Q: The target is a PilZ domain-containing protein from Oxalobacteraceae.

Target sequence: MNDVPSAPQKRSGHVTSAARPMPAEPRSFPRKILRCPAIVVLPGASPMRARTLDISLGGLSLMLGEQLRPGQECTVGFEAPLNGKTVRVMGPAKVIYSILSGNDGFRVGLQFVKLDAANSKSVAELMMG

Starting binder: LPEYAESPGDLRRFVMALLRAILRGDLRRYYRLAREYGYAPSVARILERHFKAYAERLRRAAQ

A: All structures and binding outcomes here are computed predictions, not measurements.

Q: Take S7K/L11H/H50V. Binder Ser7 grazes target Glu79, and Leu11 rests on target Ile39, Phe78 and Glu79. Binder His50 lies against target Val41, Leu42, Pro43 and Cys74, with hydrogen bonds to the backbone of Val41 and Gly44. Tell me if this compromises binding.

A: Yes, predicted binding is severely compromised, so the starting binder remains the template, the design that mutations are made on. The variant has no reliable bound pose. Losing the packing of Leu11 or His50 is a plausible cause, but the three mutations can't be separated.

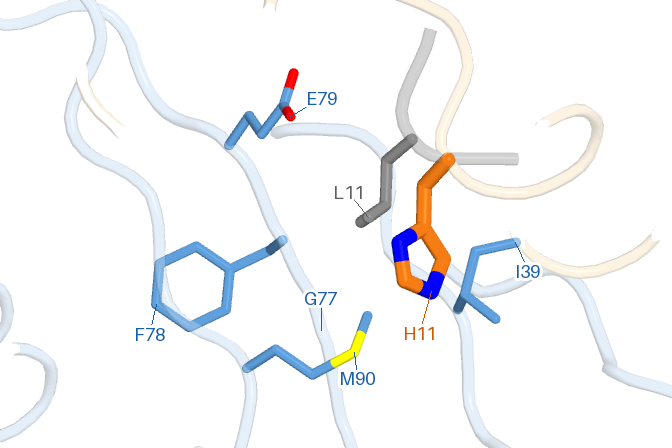
L11H laid onto the template's pose, with the old side chain gray, the new one orange, and target Ile39, Phe78, Glu79 and their neighbors blue. In every panel, a dashed line is a polar contact in that particular model; the text follows the consensus of the predictions, so the two can differ.

Q: Binder Val15 sits against target Ile39 and Pro47, Val43 meets target Met90, and Ala53 brushes target Pro43 and Gly44. Does V15R/V43W/A53K outperform the template at binding?

A: No, it is predicted to underperform badly and is set aside. No convincing complex emerges. A charge at position 15 or a bulky ring at 43 may fit poorly where valines met nonpolar surface, though neither is tested alone.

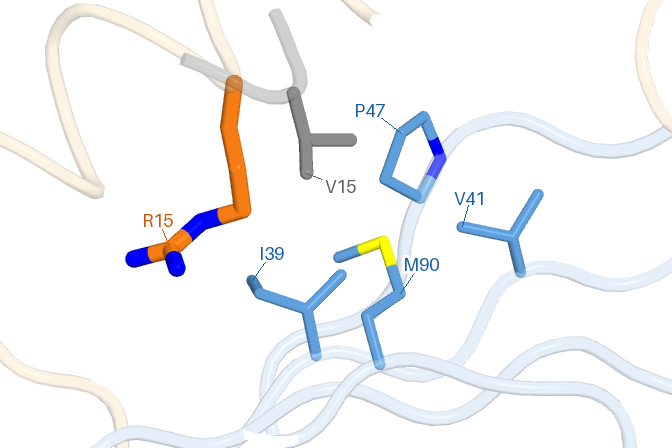
V15R laid onto the template's pose, near target Ile39, Val41, Pro47 and Met90.

Q: Binder Asp10 has no lasting contact with the target. Would dropping D10R from the panel mean missing a better binder?

A: Yes, keep it; it is predicted to bind far better and becomes the template. Arg10 forms a salt bridge with target Glu79. The likely benefit is that a long, positive side chain reaches a carboxylate that aspartate could only repel.

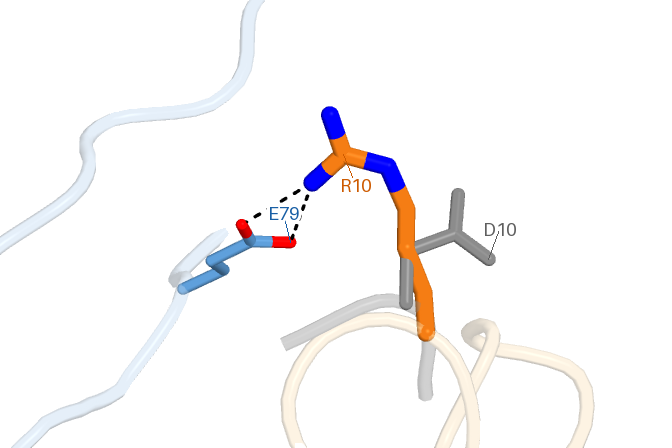
D10R beside target Glu79.

Q: Binder Glu6, in a loop, only skims target Glu79. Explain how E6L changes binding.

A: It leaves predicted binding about as is, and the template keeps Glu6. The leucine finds no consistent partner on the target, which suggests that this position is too peripheral for a hydrophobic side chain to help.

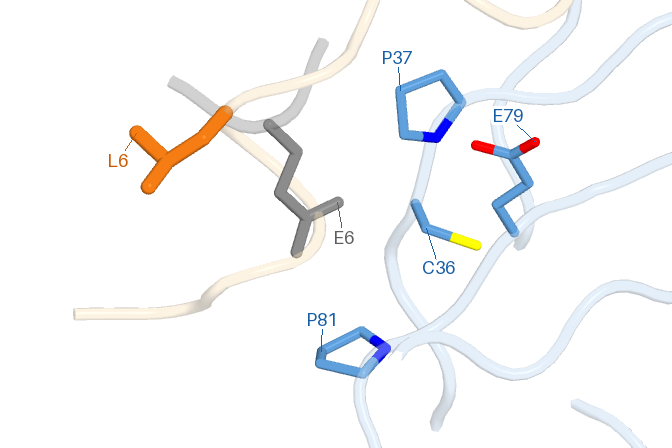
E6L with target Cys36, Pro37, Glu79 and Pro81.

Q: In the template, Leu11 on the binder's first helix nestles against target Ile39, Gly77 and Phe78. Tell me if L11W compromises binding.

A: Yes, modelled binding falls sharply, so leucine stays. There is no dependable pose to inspect, but this single mutation shows that the position matters. Glycine has no side chain, so target Gly77 may leave a shallow hollow that fits leucine and cannot take tryptophan.

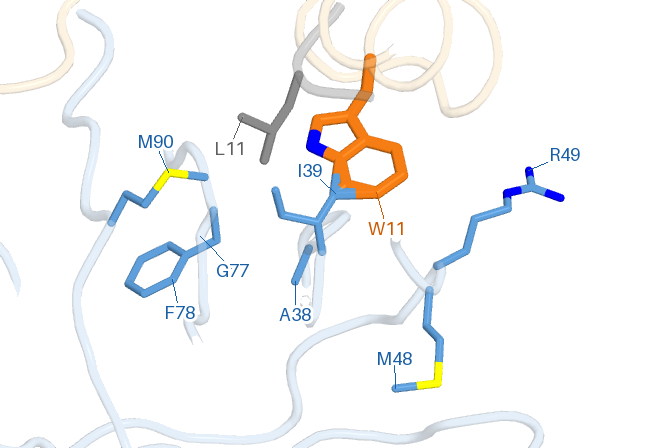
L11W among target Ile39, Gly77, Phe78 and Met90.

Q: L11R/L47V/H50R changes that leucine and two residues of the binder's third helix. Leu47 contacts target Val41 and Thr75, while His50 covers target Val41 through Pro43 and hydrogen-bonds to Gly44 and Thr75. Does this variant outperform the template?

A: No, it is expected to bind far worse, with no settled pose, and the template stands. Arg11 would put a charge in a spot that suits leucine, which might be enough. The shorter Val47 and the loss of the His50 ring could also contribute.

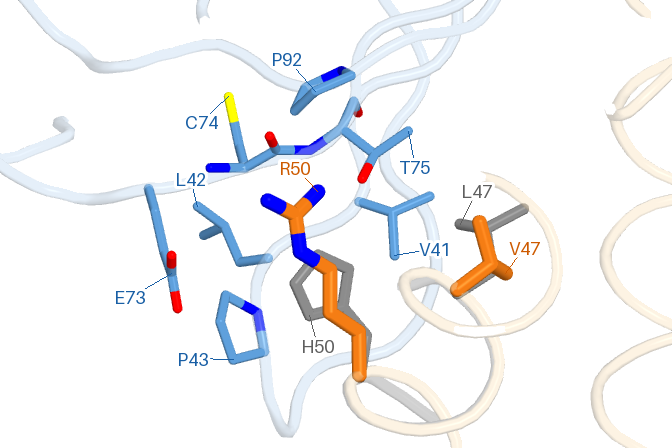
H50R and L47V laid onto the template's pose, near target Val41, Leu42, Pro43 and Thr75.

Q: Binder Arg12 leans on target Ile39 and Arg49, placing two positive charges close together. Would dropping R12E mean missing a better binder?

A: Yes, keep it; predicted binding improves, and R12E joins D10R in the template. Glu12 retains both contacts and makes a salt bridge with target Arg49. Relief of the repulsion probably helps, and the new attraction may add to it.

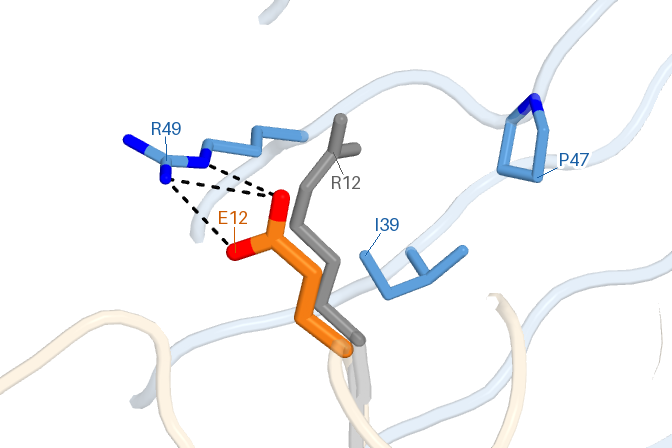
R12E with target Ile39, Pro47 and Arg49.

Q: Binder Leu11 now touches target Ala38, Ile39, Gly77, Phe78 and Glu79. Explain briefly how L11F changes binding.

A: It erodes predicted binding drastically and is not kept. No trustworthy pose remains. Phenylalanine is hydrophobic too, so shape seems to matter here: a flat, rigid ring apparently cannot stand in for leucine's smaller, branched side chain.

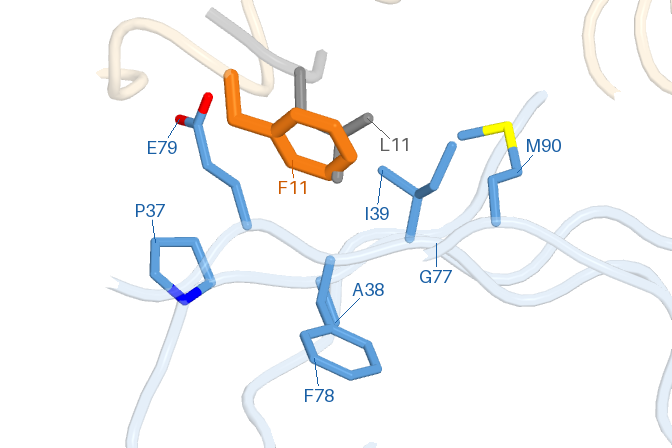
L11F among target Ala38, Ile39, Gly77, Phe78 and Glu79.

Q: G9S/Y39F/A40T alters the binder's loops. Gly9 has no stable contact, Tyr39 lies on target Met90, and Ala40 just reaches target Asp116. Tell me if this compromises binding.

A: It doesn't; it strengthens predicted binding, and all three mutations enter the template. Ser9 meets target Pro37, Phe39 stays on Met90, and Thr40 sits against Asp116 and hydrogen-bonds to it. Target Arg88 gains hydrogen bonds with the backbone of binder Tyr37 and Gly38, plus contact with Leu11. Meanwhile, binder Leu11 and Val15 ease off target Ile39, and Leu11 leaves target Ala38. The added hydrogen bonds may explain the gain, but no one mutation can take the credit.

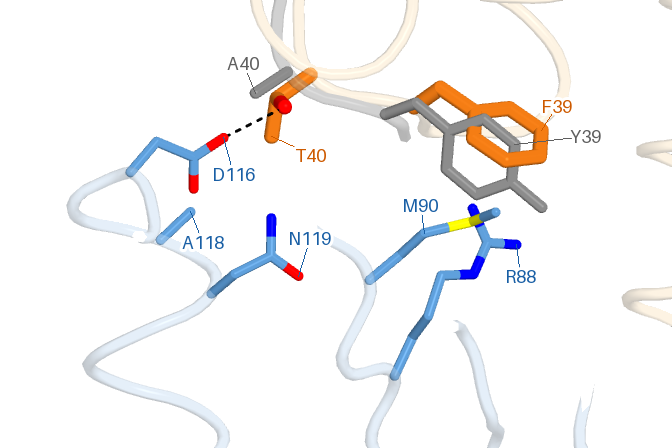
A40T and Y39F near target Arg88, Met90 and Asp116.

Q: Binder Glu6 grazes target Arg49, Val15 rests on target Pro47, and Ala53 skims target Gly44. Does E6D/V15S/A53R outperform the template?

A: No, they are predicted to perform alike, so the template is unchanged. Asp6 and Ser15 make only faint contacts, while Arg53 settles on target Pro43 and Gly44. Binder Leu11 and Leu19 pick up target Ile39 and Ser46, respectively, and binder Phe51 loses target Val41. Small gains and losses may cancel.

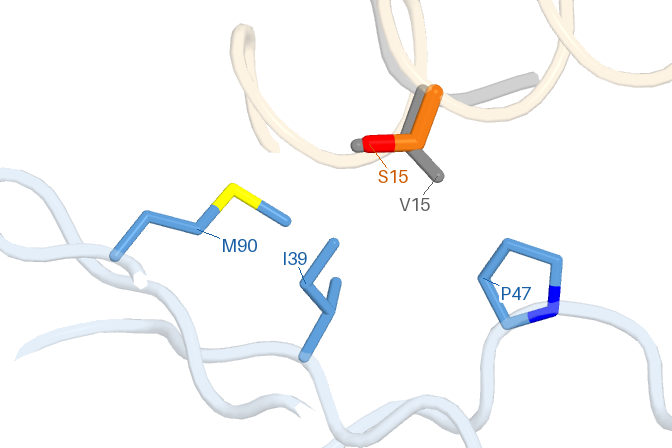
V15S with target Ile39, Pro47 and Met90.

Q: Binder Glu12 touches target Ile39 and pairs with Arg49, Thr40 hydrogen-bonds to target Asp116, and Tyr54 covers the target loop from Gly44 to Ser46. Would dropping E12V/T40F/Y54V mean missing a better binder?

A: No, drop it; computed binding declines steeply, leaving no credible pose. The variant gives up a salt bridge, a hydrogen-bonding hydroxyl and a broad aromatic contact at once. Any of these losses could matter.

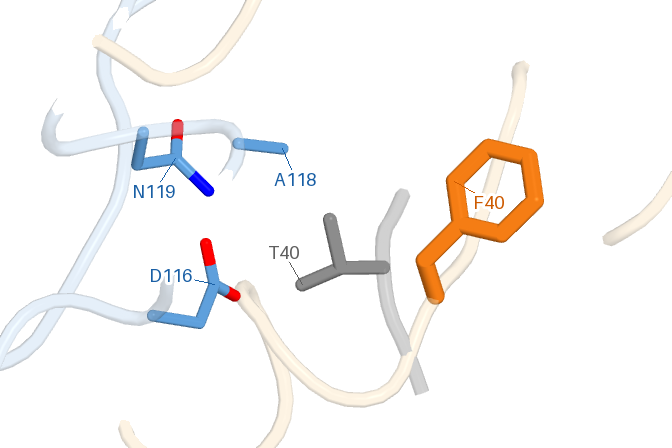
T40F laid onto the template's pose, near target Asp116, Ala118 and Asn119.

Q: Binder Phe14 brushes target Arg88, to which the backbone of binder Gly38 hydrogen-bonds. Binder Arg57 lies on target Gly44 and bonds to its backbone. Explain how F14W/G38D/R57Y changes binding.

A: Predicted binding stays much the same, and the mutations are not adopted. Trp14 presses on Arg88, Asp38 preserves the backbone bond, and binder Arg10 adds packing against target Glu79. Tyr57 loses the hydrogen bond and hardly reaches Gly44. Extra packing may offset that loss, or the bond may count for little.

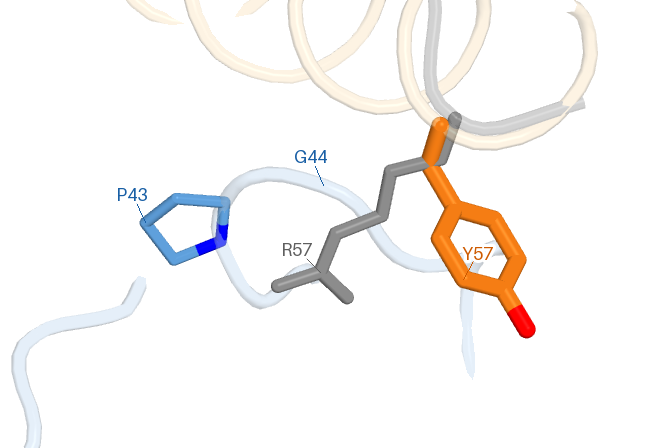
R57Y beside target Pro43 and Gly44.

Q: Binder Leu11 contacts target Gly77 through Glu79, Arg88 and Met90, while binder Tyr54 and Arg57 hold the target's Gly44 loop. Tell me if L11S/Y54H/R57D compromises binding.

A: Yes, the predicted loss is large, and the template stays. With no well-defined complex, the cause is uncertain. Serine is probably too small and polar to replace leucine, but the mutations at 54 and 57 may share the blame.

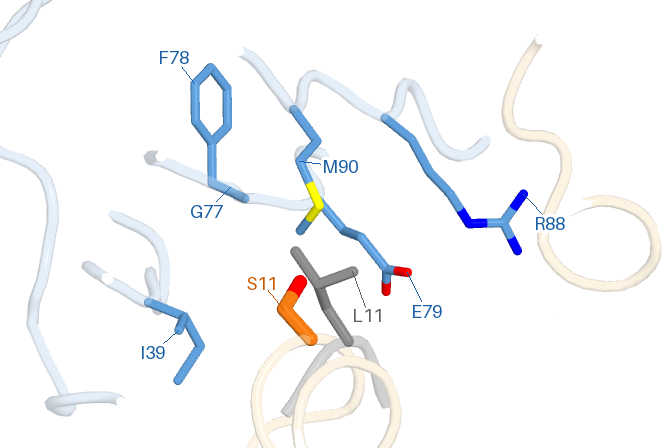
L11S among target Gly77, Phe78, Glu79, Arg88 and Met90.

Q: Binder Arg10 pairs with target Glu79 but also lies near the positive target Arg88. Binder Val15 rests on target Pro47, and Ala53 grazes target Gly44. Does R10D/V15I/A53Q outperform the template?

A: No, their modelled binding is similar, and the template is retained. Asp10 loses the salt bridge, Ile15 spreads over target Ile39, Pro47 and Met90, and Gln53 stays marginal. Binder Ser9 lets go of target Pro37, and Gly38 of target Arg88. Given the earlier effect of D10R, the contacts don't fully explain the tie. Arg10 may be worth less with Arg88 nearby, or the other mutations may compensate.

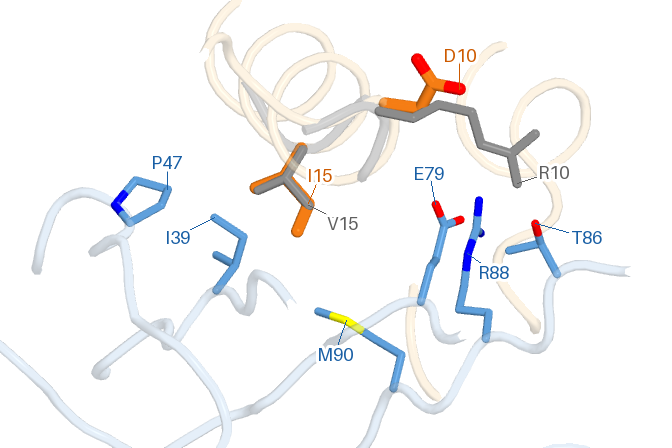
V15I and R10D with target Ile39, Pro47, Glu79, Arg88 and Met90.

Q: Binder Glu12 contacts target Ile39 and bridges to Arg49, Val43 sits on target Met90, and Ala53 just reaches target Gly44. Would dropping E12Y/V43I/A53R mean missing a better binder?

A: No, it is predicted to bind about the same and is left out. Tyr12 trades the salt bridge for packing across target Ile39, Pro47 and Arg49. Ile43 stays on Met90, Arg53 meets target Pro43 and Gly44, and binder Leu11 and Val15 regain Ile39. This suggests that avoiding repulsion at position 12 may matter more than the salt bridge itself.

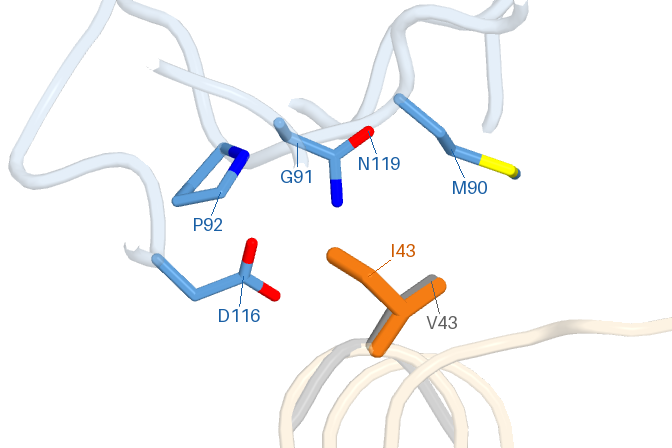
V43I near target Met90, Gly91 and Pro92.

Q: Binder Val15 lies against target Pro47. Explain how V15I alone changes binding.

A: It leaves predicted binding essentially as is, so valine stays. Ile15 keeps Pro47 and adds target Met90, apparently to little benefit. That makes it doubtful that isoleucine alone compensates for R10D in the earlier variant.

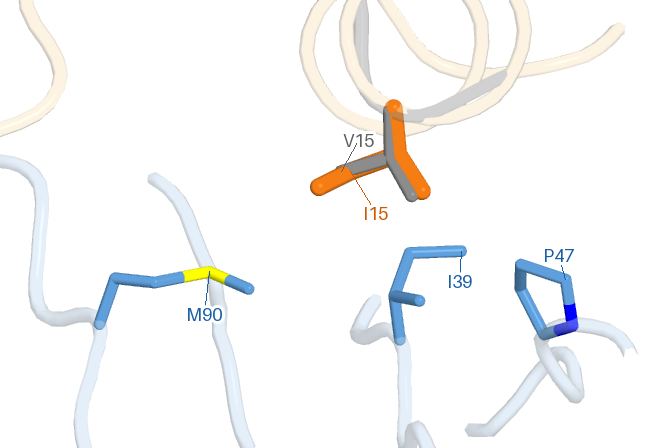
V15I with target Ile39, Pro47 and Met90.

Q: Which design comes out best overall?

A: The template carrying G9S/D10R/R12E/Y39F/A40T. It is predicted to bind far better than the starting binder, with a confidently modelled interface.

Its sequence: LPEYAESPSRLERFVMALLRAILRGDLRRYYRLAREYGFTPSVARILERHFKAYAERLRRAAQ

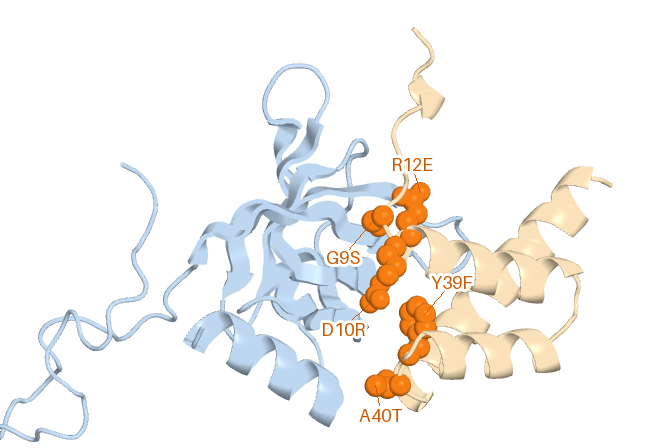
The whole final complex, with the target pale blue, the binder pale orange and the side chains that differ from the start as orange spheres.

Q: What does this target want from a binder?

A: The predictions favor close-fitting nonpolar side chains on the target's strands. The clearest case is leucine at binder position 11, over target Gly77 and Phe78. Binder Phe39, Val43 and Leu47 gather on target Met90, Ile46 meets target Pro92, and Phe51 spans target Val41 and Pro47. Binder His50 and Tyr54 cover the target's Gly44 loop and look worth keeping, although they are only changed alongside other residues.

Around that core, the predictions favor complementary polar groups: arginine at binder position 10 for target Glu79, though its value seems to depend on context, and glutamate at 12 for target Arg49, with tyrosine tolerated in one combination. They also favor the loop mutations, as a set, that place Thr40 on target Asp116 and the binder's backbone against target Arg88.

Binder positions 6, 14, 15, 38, 43, 53 and 57 accept some substitutions, mostly in combination, without predicted gain. The things to avoid are aromatic rings at 11, probably polar or charged side chains there too, and a positive charge facing target Arg49.